Biochemist: A tryptophan stands out on the first helix of our target, a thioesterase domain-containing protein from Leptospira. The binder is a 91-residue minibinder.

Target: MANQKDLEDMQKEWEKFSKAAPGLKVPPPAFKELSGEFVSYVRKKEMVCSFYVEPRFSNPMGVFQGGFLAAAFDNTFGPLCYLAAGKPTTTLELSVSYIRMVKENQRITVHAKVVARGNQHIYLEGESFDEEGKLLAKSTTQVLILRIPSGVA

Starting binder: SSTSRLRFQDDDTTAILTIKRNPNPDGTTDLEGTIDAKDDKKSATMTVYGIRDKKGYVSVKSVELVTKKNADLFKDAFHTLIFMFLWQGAR

Backbone model:
């Protein structure tokens, strides 16, 4: 039956994923630590995530530490790259330009998109926005597509 | 309980994953993901049942196709959103 076949196919995909990557942390601890949530995904092209800016991530001025905003970008690029490549990827380069101070106690969004794909690399860019829609930062990244079997991001 | 929503888009196909979380007394959480996929003319729905353990890791227990006849049309959306169900389950 089509329903039974589709169910079996999806169970096998889940079992394969779980078994092929022992020690894989799903959800990734970093995504969970920033209270990450998926908002939207355009197949192999775009990903939007949101993250909560807790006070414990503030710099001495009470502003969200730039390194944690970079992690929010990386936590958005990661799943987009994996879905776009169909394979694990690893970050080679991450650049962030900080435009506006990020006040704590808000949920920010990160919009990522695939810019270009080569045989072994994906180039992405992203923008982050505060809860009022104001631009916080821009980012670019390059990732390496890992061959099978490979490490896990 | 809490609810999360995720929107998927691929050409004419859209889908929404809705995750409902029900905490258990033993510290685990039951997760129910409903995936509603459609294009201009057809639709299909799938339900994913999962559990989040005490450490916050999510696993899929079972999958149920609610609408059988169109399931193959939305196979890629369903597979993608099951993967994201695993990823989203941390909250």
């Amino acid at each position: 039956m089509a329903n039974q076949k589709d169910l079996e196919d999806m169970q096998k995909e889940w079992e394969k994923f779980s078994k092929a990557a022992p020690g894989l942390k799903v959800p990734p601890p970093a995504f969970k630590e920033l209270s990450g949530e998926f908002v939207s995904y355009v197949r192999k092209k775009e990903m939007v995530c949101s993250f909560y800016v807790e006070p414990r991530f503030s710099n001495p001025m009470g502003v969200f530490q730039g390194g944690f905003l970079a992690a929010a970008f990386d936590n958005t690029f990661g799943p987009l790259c994996y879905l776009a490549a169909g394979k694990p990827t690893t970050t080679l380069e991450l650049s962030v330009s900080y435009i506006r101070m990020v006040k704590e106690n808000q949920r920010i969004t990160v919009h990522a998109k695939v810019v270009a794909r080569g045989n072994q690399h994906i180039y992405l860019e992203g923008e982050s926005f505060d809860e009022e829609g104001k631009l916080l930062a821009k980012s670019t990244t390059q990732v390496l597509i890992l061959r099978i079997p490979s490490g896990v991001a | 309980s809490s609810t999360s929503r995720l929107r998927f888009q691929d050409d004419d196909t859209t889908a929404i994953l809705t995750i409902k979380r029900n905490p258990n007394p033993d510290g685990t959480t039951d997760l129910e993901g409903t995936i509603d996929a459609k294009d201009d003319k057809k639709s299909a729905t799938m339900t994913v049942y999962g559990i989040r353990d005490k450490k916050g890791y999510v696993s899929v227990k079972s999958v149920e196709l609610v609408t059988k006849k169109n399931a193959d049309l939305f196979k890629d959306a369903f597979h993608t959103l099951i993967f994201m169900f695993l990823w989203q389950g941390a909250r």

How do they meet?

Structural biologist: Every structure and binding change here is computed, with nothing measured at the bench. That tryptophan, the target's W14, touches binder V60. The binder's first strand pairs with the target strand at V39, Y41 and R43, while its helix lays F83, M84 and W87 across a hydrophobic target surface including F17, F31, F38 and L83.

Biochemist: What do V58S, D72F and A90R do?

Structural biologist: Predicted binding is much stronger, and this candidate becomes the baseline. On strand 5, S58 forms a backbone hydrogen bond with target V26, which valine only grazed. In the helix, F72 meets target M10, replacing an aspartate uncomfortably near target D6. In the tail, position 90 leaves target P27 for a backbone bond with G36 and a salt bridge with E37, despite nearby R107. Any of the three could contribute.

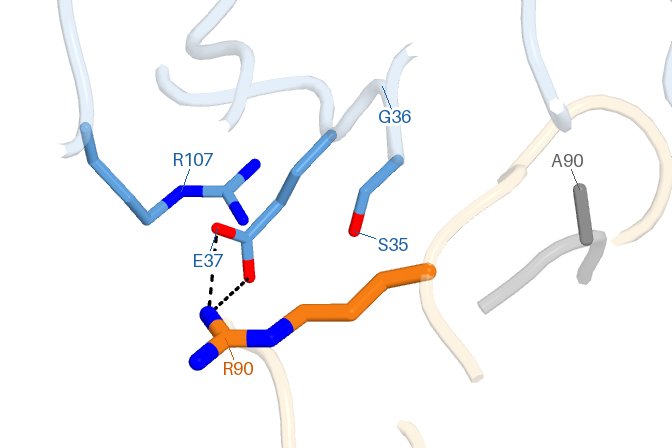
A90R near target S35, G36, E37 and R107, with the old binder overlaid on the new pose (old side chain gray, new orange, target blue). Dashes in these pictures mark polar contacts in a single prediction; the text follows the consensus of the predictions, so the two can differ.

Biochemist: And T80M, M84Y and R90W?

Structural biologist: Predicted binding is far weaker. In the baseline, helix residues T80 and M84 sit against target Y41, and R90 pairs with target E37. Crowding and a lost charge are plausible causes, but the candidate cannot be placed reliably enough to tell.

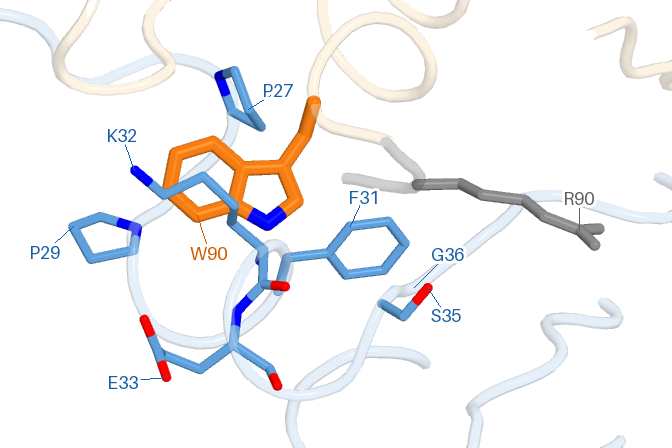
R90W overlaid on the earlier pose, near target P27, F31, K32 and G36.

Biochemist: How about Q9V with T80D?

Structural biologist: Predicted binding improves, so both carry forward. V9, a good strand former, keeps the backbone bonds to target Y41 and R43. D80 stays against target Y41 and exchanges contact with L83 for a salt bridge to R43. Either mutation might be responsible.

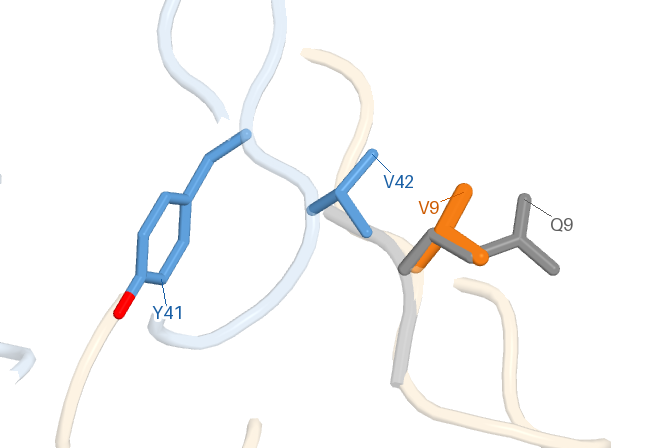
Q9V beside target Y41 and V42.

Biochemist: What comes of F8Y, D40K, V60I and H79D?

Structural biologist: Stronger predicted binding, and a new baseline. Where the helix's histidine skimmed target F17, D79 hydrogen-bonds to target W14, whose ring NH suits a carboxylate. I60 reaches target E15, and binder L65 and I82 gain contacts with target W14 and F17, respectively. Y8 keeps phenylalanine's partners, and loop position 40 has no lasting contact either way. The gain may come from a better fit along the target helix.

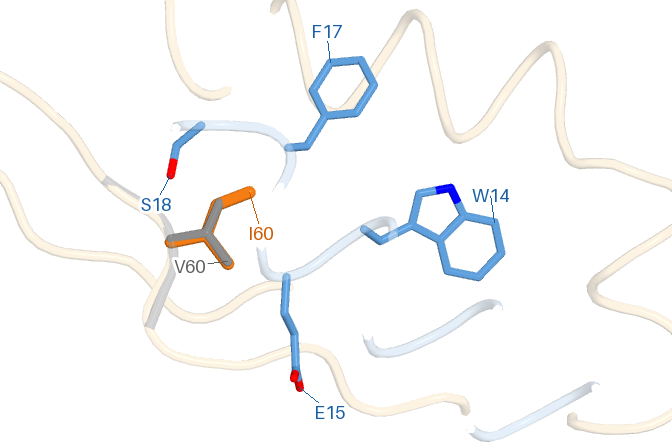
V60I among target W14, E15, F17 and S18.

Biochemist: What about K75Y and W87F?

Structural biologist: Predicted binding is sharply reduced. Both are helix positions: K75 hardly reached target W14, whereas W87 nestled among target P28, F31 and F38. A smaller ring may fill that space poorly, though the new placement is too uncertain to read.

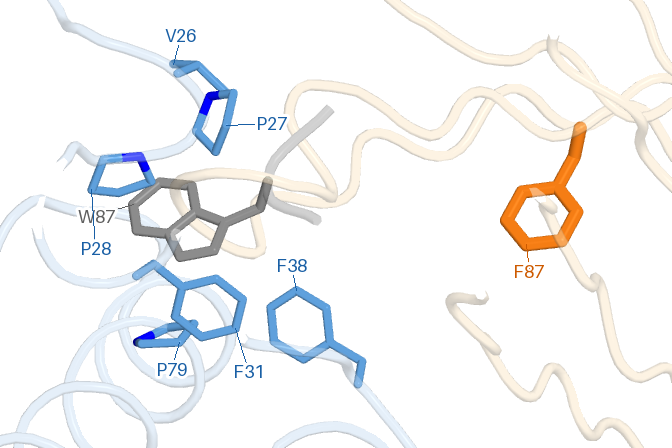
W87F overlaid on the earlier pose, near target P28, F31, F38 and P79.

Biochemist: Y57M and F78I?

Structural biologist: Predicted binding is essentially unchanged, so the baseline stays. M57, on strand 5, keeps target K25 and adds V26, while I78 in the helix still meets target W14. Neither aromatic ring seems essential. Nor does binder D80's salt bridge, which disappears here.

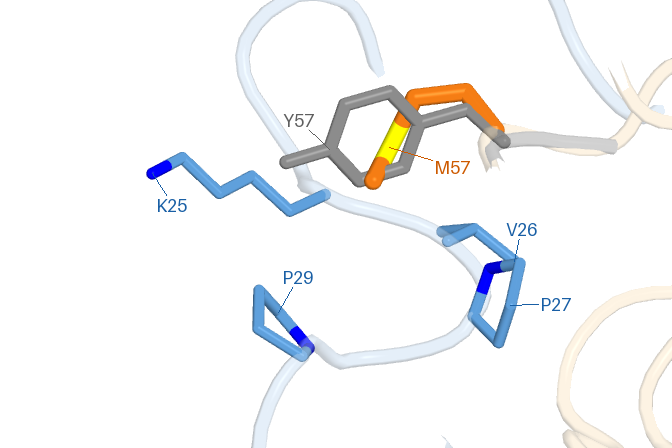
Y57M beside target K25, V26, P27 and P29.

Biochemist: How do Y8F, M46F and I60N fare?

Structural biologist: They make predicted binding much weaker. F8 retains target Y41 and R43, but position 46 on strand 4 loses target W14, position 60 loses target E15, and the binder shifts. A rigid ring and a polar amide may be poor substitutes for those aliphatic side chains.

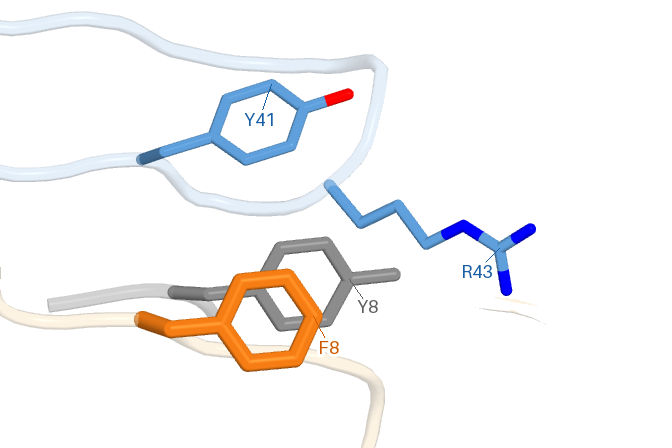
Y8F beside target Y41 and R43.

Biochemist: Take L6M, Y57E, D76E and Q88I.

Structural biologist: Predicted binding is greatly reduced. M6 keeps leucine's contacts, and E76 preserves the salt bridge to target R43. However, E57 largely lets go of target K25, and I88 lacks the amide that hydrogen-bonded to target F38's backbone. Those losses are possible causes, though neither is isolated.

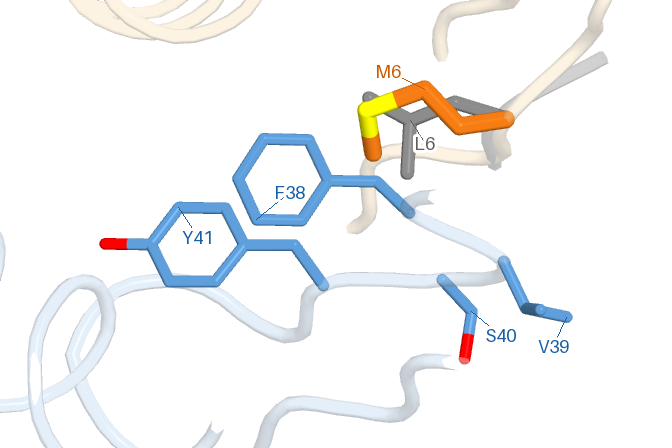
L6M against target F38, V39, S40 and Y41.

Biochemist: What happens with I60V and F83V?

Structural biologist: There is little change in predicted binding, and neither is kept. V60 still touches target E15 and adds a backbone hydrogen bond to S18. Binder V83 keeps target L83 while trading P79 and Y82 for F17. Smaller hydrophobic residues apparently serve here.

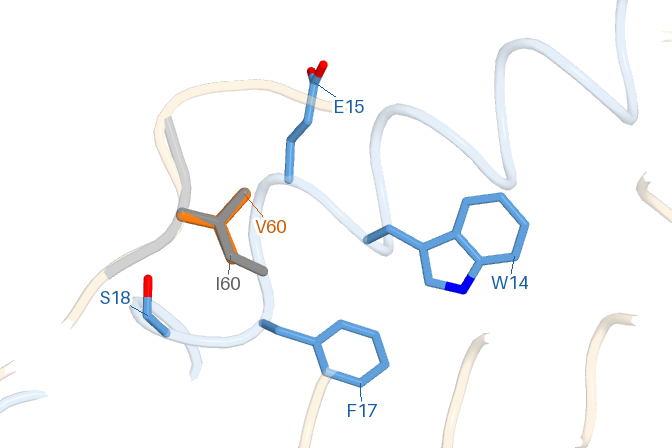
I60V among target W14, E15, F17 and S18.

Biochemist: And V63I, D80T and Q88N?

Structural biologist: Predicted binding stays about level, leaving the baseline in place. On strand 5, I63 preserves the backbone's bonds to target Q11 and E15. T80 swaps the bridge to target R43 for contact with L83. N88 still bonds to target F38's backbone, suggesting that a shorter amide suffices.

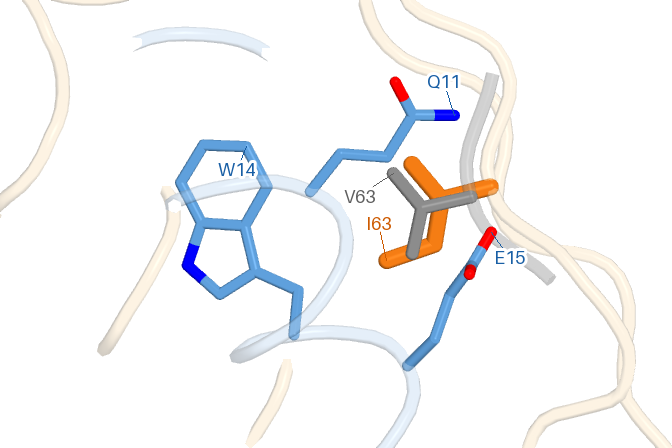
V63I beside target Q11, W14 and E15.

Biochemist: What of L6I, K75F and R91H?

Structural biologist: Predicted binding is weaker. I6 keeps target F38 but loses V39 and S40, and the terminal H91 gives up arginine's salt bridge to target E54. F75 gains target M10 and W14, yet binder F72 loses M10, so the two rings may compete.

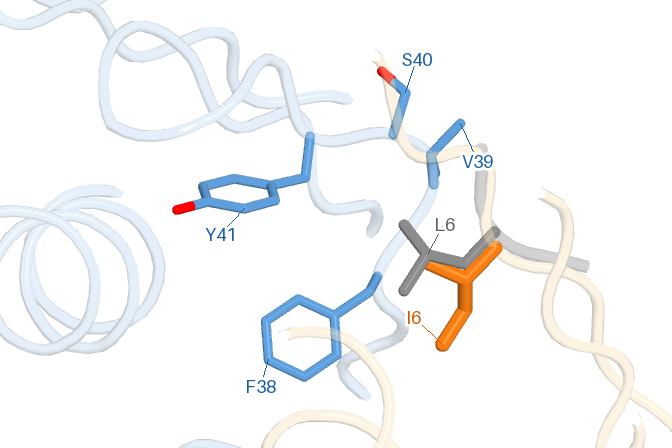
L6I near target F38, V39, S40 and Y41.

Biochemist: Suppose L6M comes with L86I?

Structural biologist: Predicted binding is about the same, and the baseline holds. M6 covers the same target residues as leucine, while I86 in the helix adds target F17 and V26 to S18. This makes L6M an unlikely cause of the earlier drop.

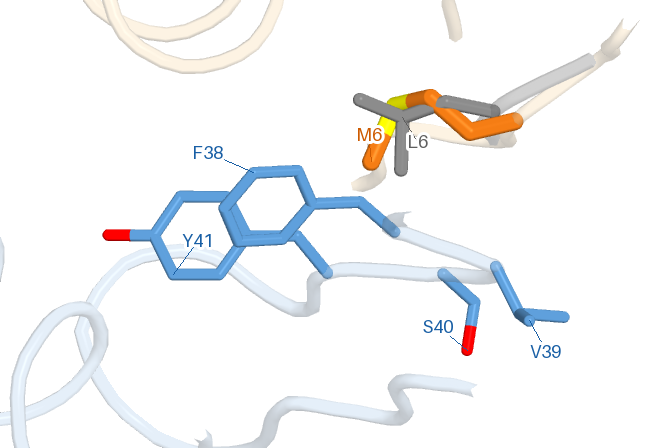
L6M alongside target F38 through Y41.

Biochemist: And L86I with M84F?

Structural biologist: That pair reduces predicted binding. F84 adds target M47 to methionine's partners, and I86 again reaches target F17 and V26, but binder I60, Q88 and R90 each lose some packing. Since L86I was just tolerated, I suspect the rigid ring fits less well than flexible methionine.

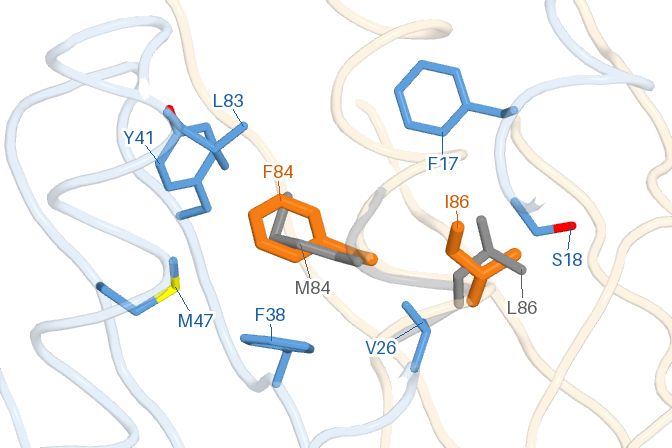
M84F and L86I with target F17, V26, F38, Y41, M47 and L83.

Biochemist: How about R7K, D76S and G89L?

Structural biologist: Predicted binding becomes far weaker. K7 maintains the strand pairing, but S76 cannot form the salt bridge to target R43. In the tail, both L89 and R90 lose their backbone bonds to target G36, perhaps because leucine is too bulky for glycine's place.

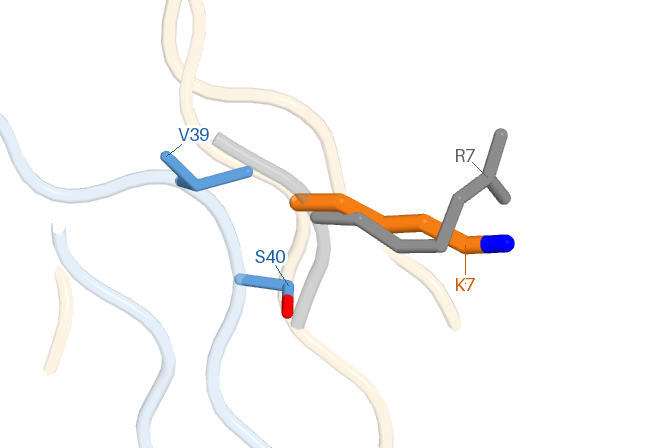
R7K beside target V39 and S40.

Biochemist: L6E, A71S, F72I and R91V?

Structural biologist: The reduction in predicted binding is large. E6 puts a charge beside target F38 and loses V39 and S40, while V91 forfeits the bridge to target E54. Those look likelier causes than the helix mutations, since S71 remains peripheral and I72 still meets target M10.

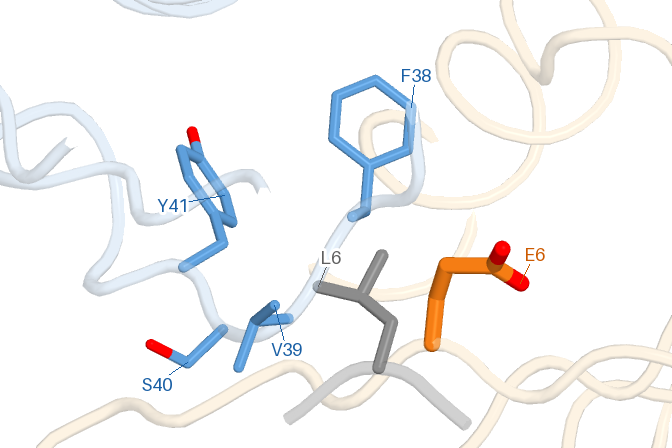
L6E near target F38, V39, S40 and Y41.

Biochemist: What do L6F, K68A, W87Y and G89A give?

Structural biologist: Much weaker predicted binding, which the contacts don't explain. F6 adds target Y41, Y87 adds target P79, and A89 gains neighbours while keeping its bond to target G36. Position 68 remains at the fringe. Touching more residues need not mean fitting better.

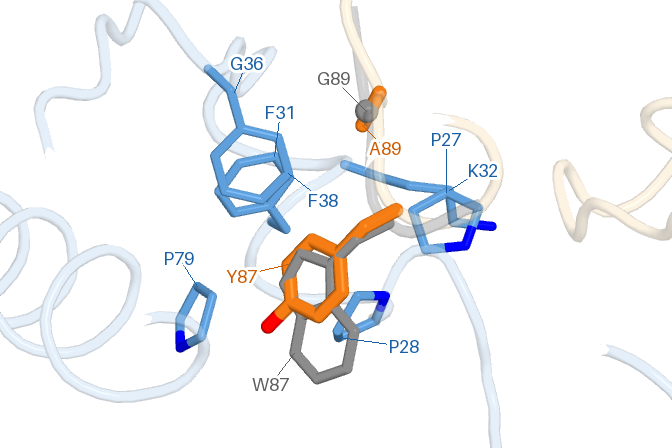
W87Y and G89A among target P27, P28, F31, G36, F38 and P79.

Biochemist: Consider D10A, S58R, I60A and R91M.

Structural biologist: Predicted binding is much reduced. A10 still touches target R43, but R58 replaces the backbone pairing at target V26 with a side-chain bond. A60 moves from target E15 to W14, and M91 loses target E54. The whole binder shifts, possibly because strand 5 sits differently.

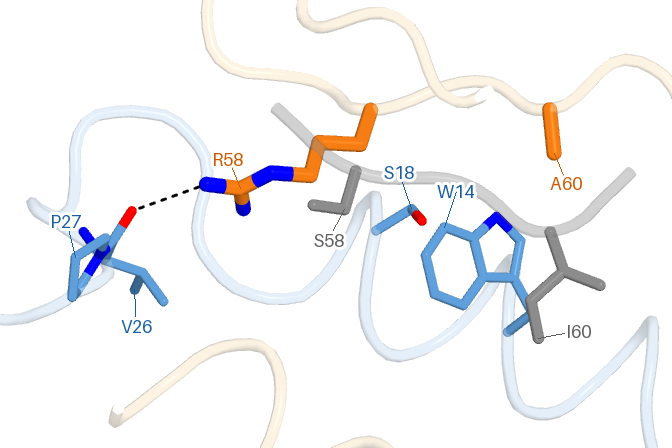
S58R and I60A near target W14, S18, V26 and P27, with the old binder overlaid on the new pose.

Biochemist: And M46Q with V63I?

Structural biologist: Predicted binding is far weaker. Both positions still touch target W14, but binder I63 and I60 lose target E15. V63I was tolerated in other company, so I suspect the polar glutamine, a poorer partner than methionine for a tryptophan ring.

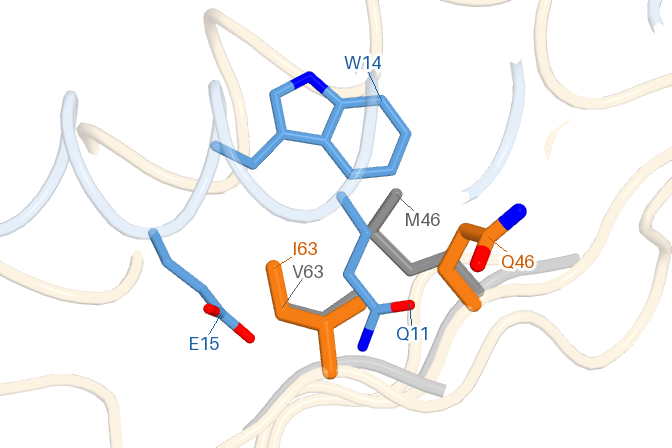
V63I and M46Q near target Q11, W14 and E15.

Biochemist: Which candidate comes out best overall?

Structural biologist: The fourth, with predicted binding much stronger than at the start and a confidently modelled interface. It carries F8Y, Q9V, D40K, V58S, V60I, D72F, H79D, T80D and A90R.

Its sequence: SSTSRLRYVDDDTTAILTIKRNPNPDGTTDLEGTIDAKDKKKSATMTVYGIRDKKGYSSIKSVELVTKKNAFLFKDAFDDLIFMFLWQGRR

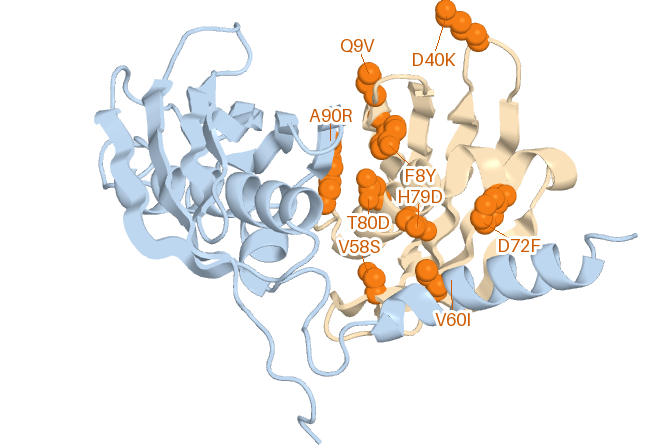
The final complex, with the target pale blue, the binder pale orange and side chains that differ from the start as orange spheres.

Biochemist: So what does this target want from a binder?

Structural biologist: The predictions favor backbone pairing in three places: binder positions 7 and 9 along target V39 to R43, S58 against target V26, and G89 and R90 against target G36. Around target W14, they favor nonpolar binder residues such as M46, V63 and L65, with D79 accepting a hydrogen bond and F72 covering nearby target M10. Around target F38, the preferred binder side chains are leucine or methionine at 6, methionine at 84, tryptophan at 87 and an amide at 88. Charges complete the fit, with binder D76 facing target R43, and binder R90 and R91 facing target E37 and E54.

Binder positions 78, 80, 83 and 86 appear more forgiving. The predictions argue against aromatics at 46 or 84, polar residues at 6, 46 or 60, smaller rings at 87, anything larger than glycine at 89, and removing the tail's arginines. Because every candidate combines mutations, each of these preferences remains an inference.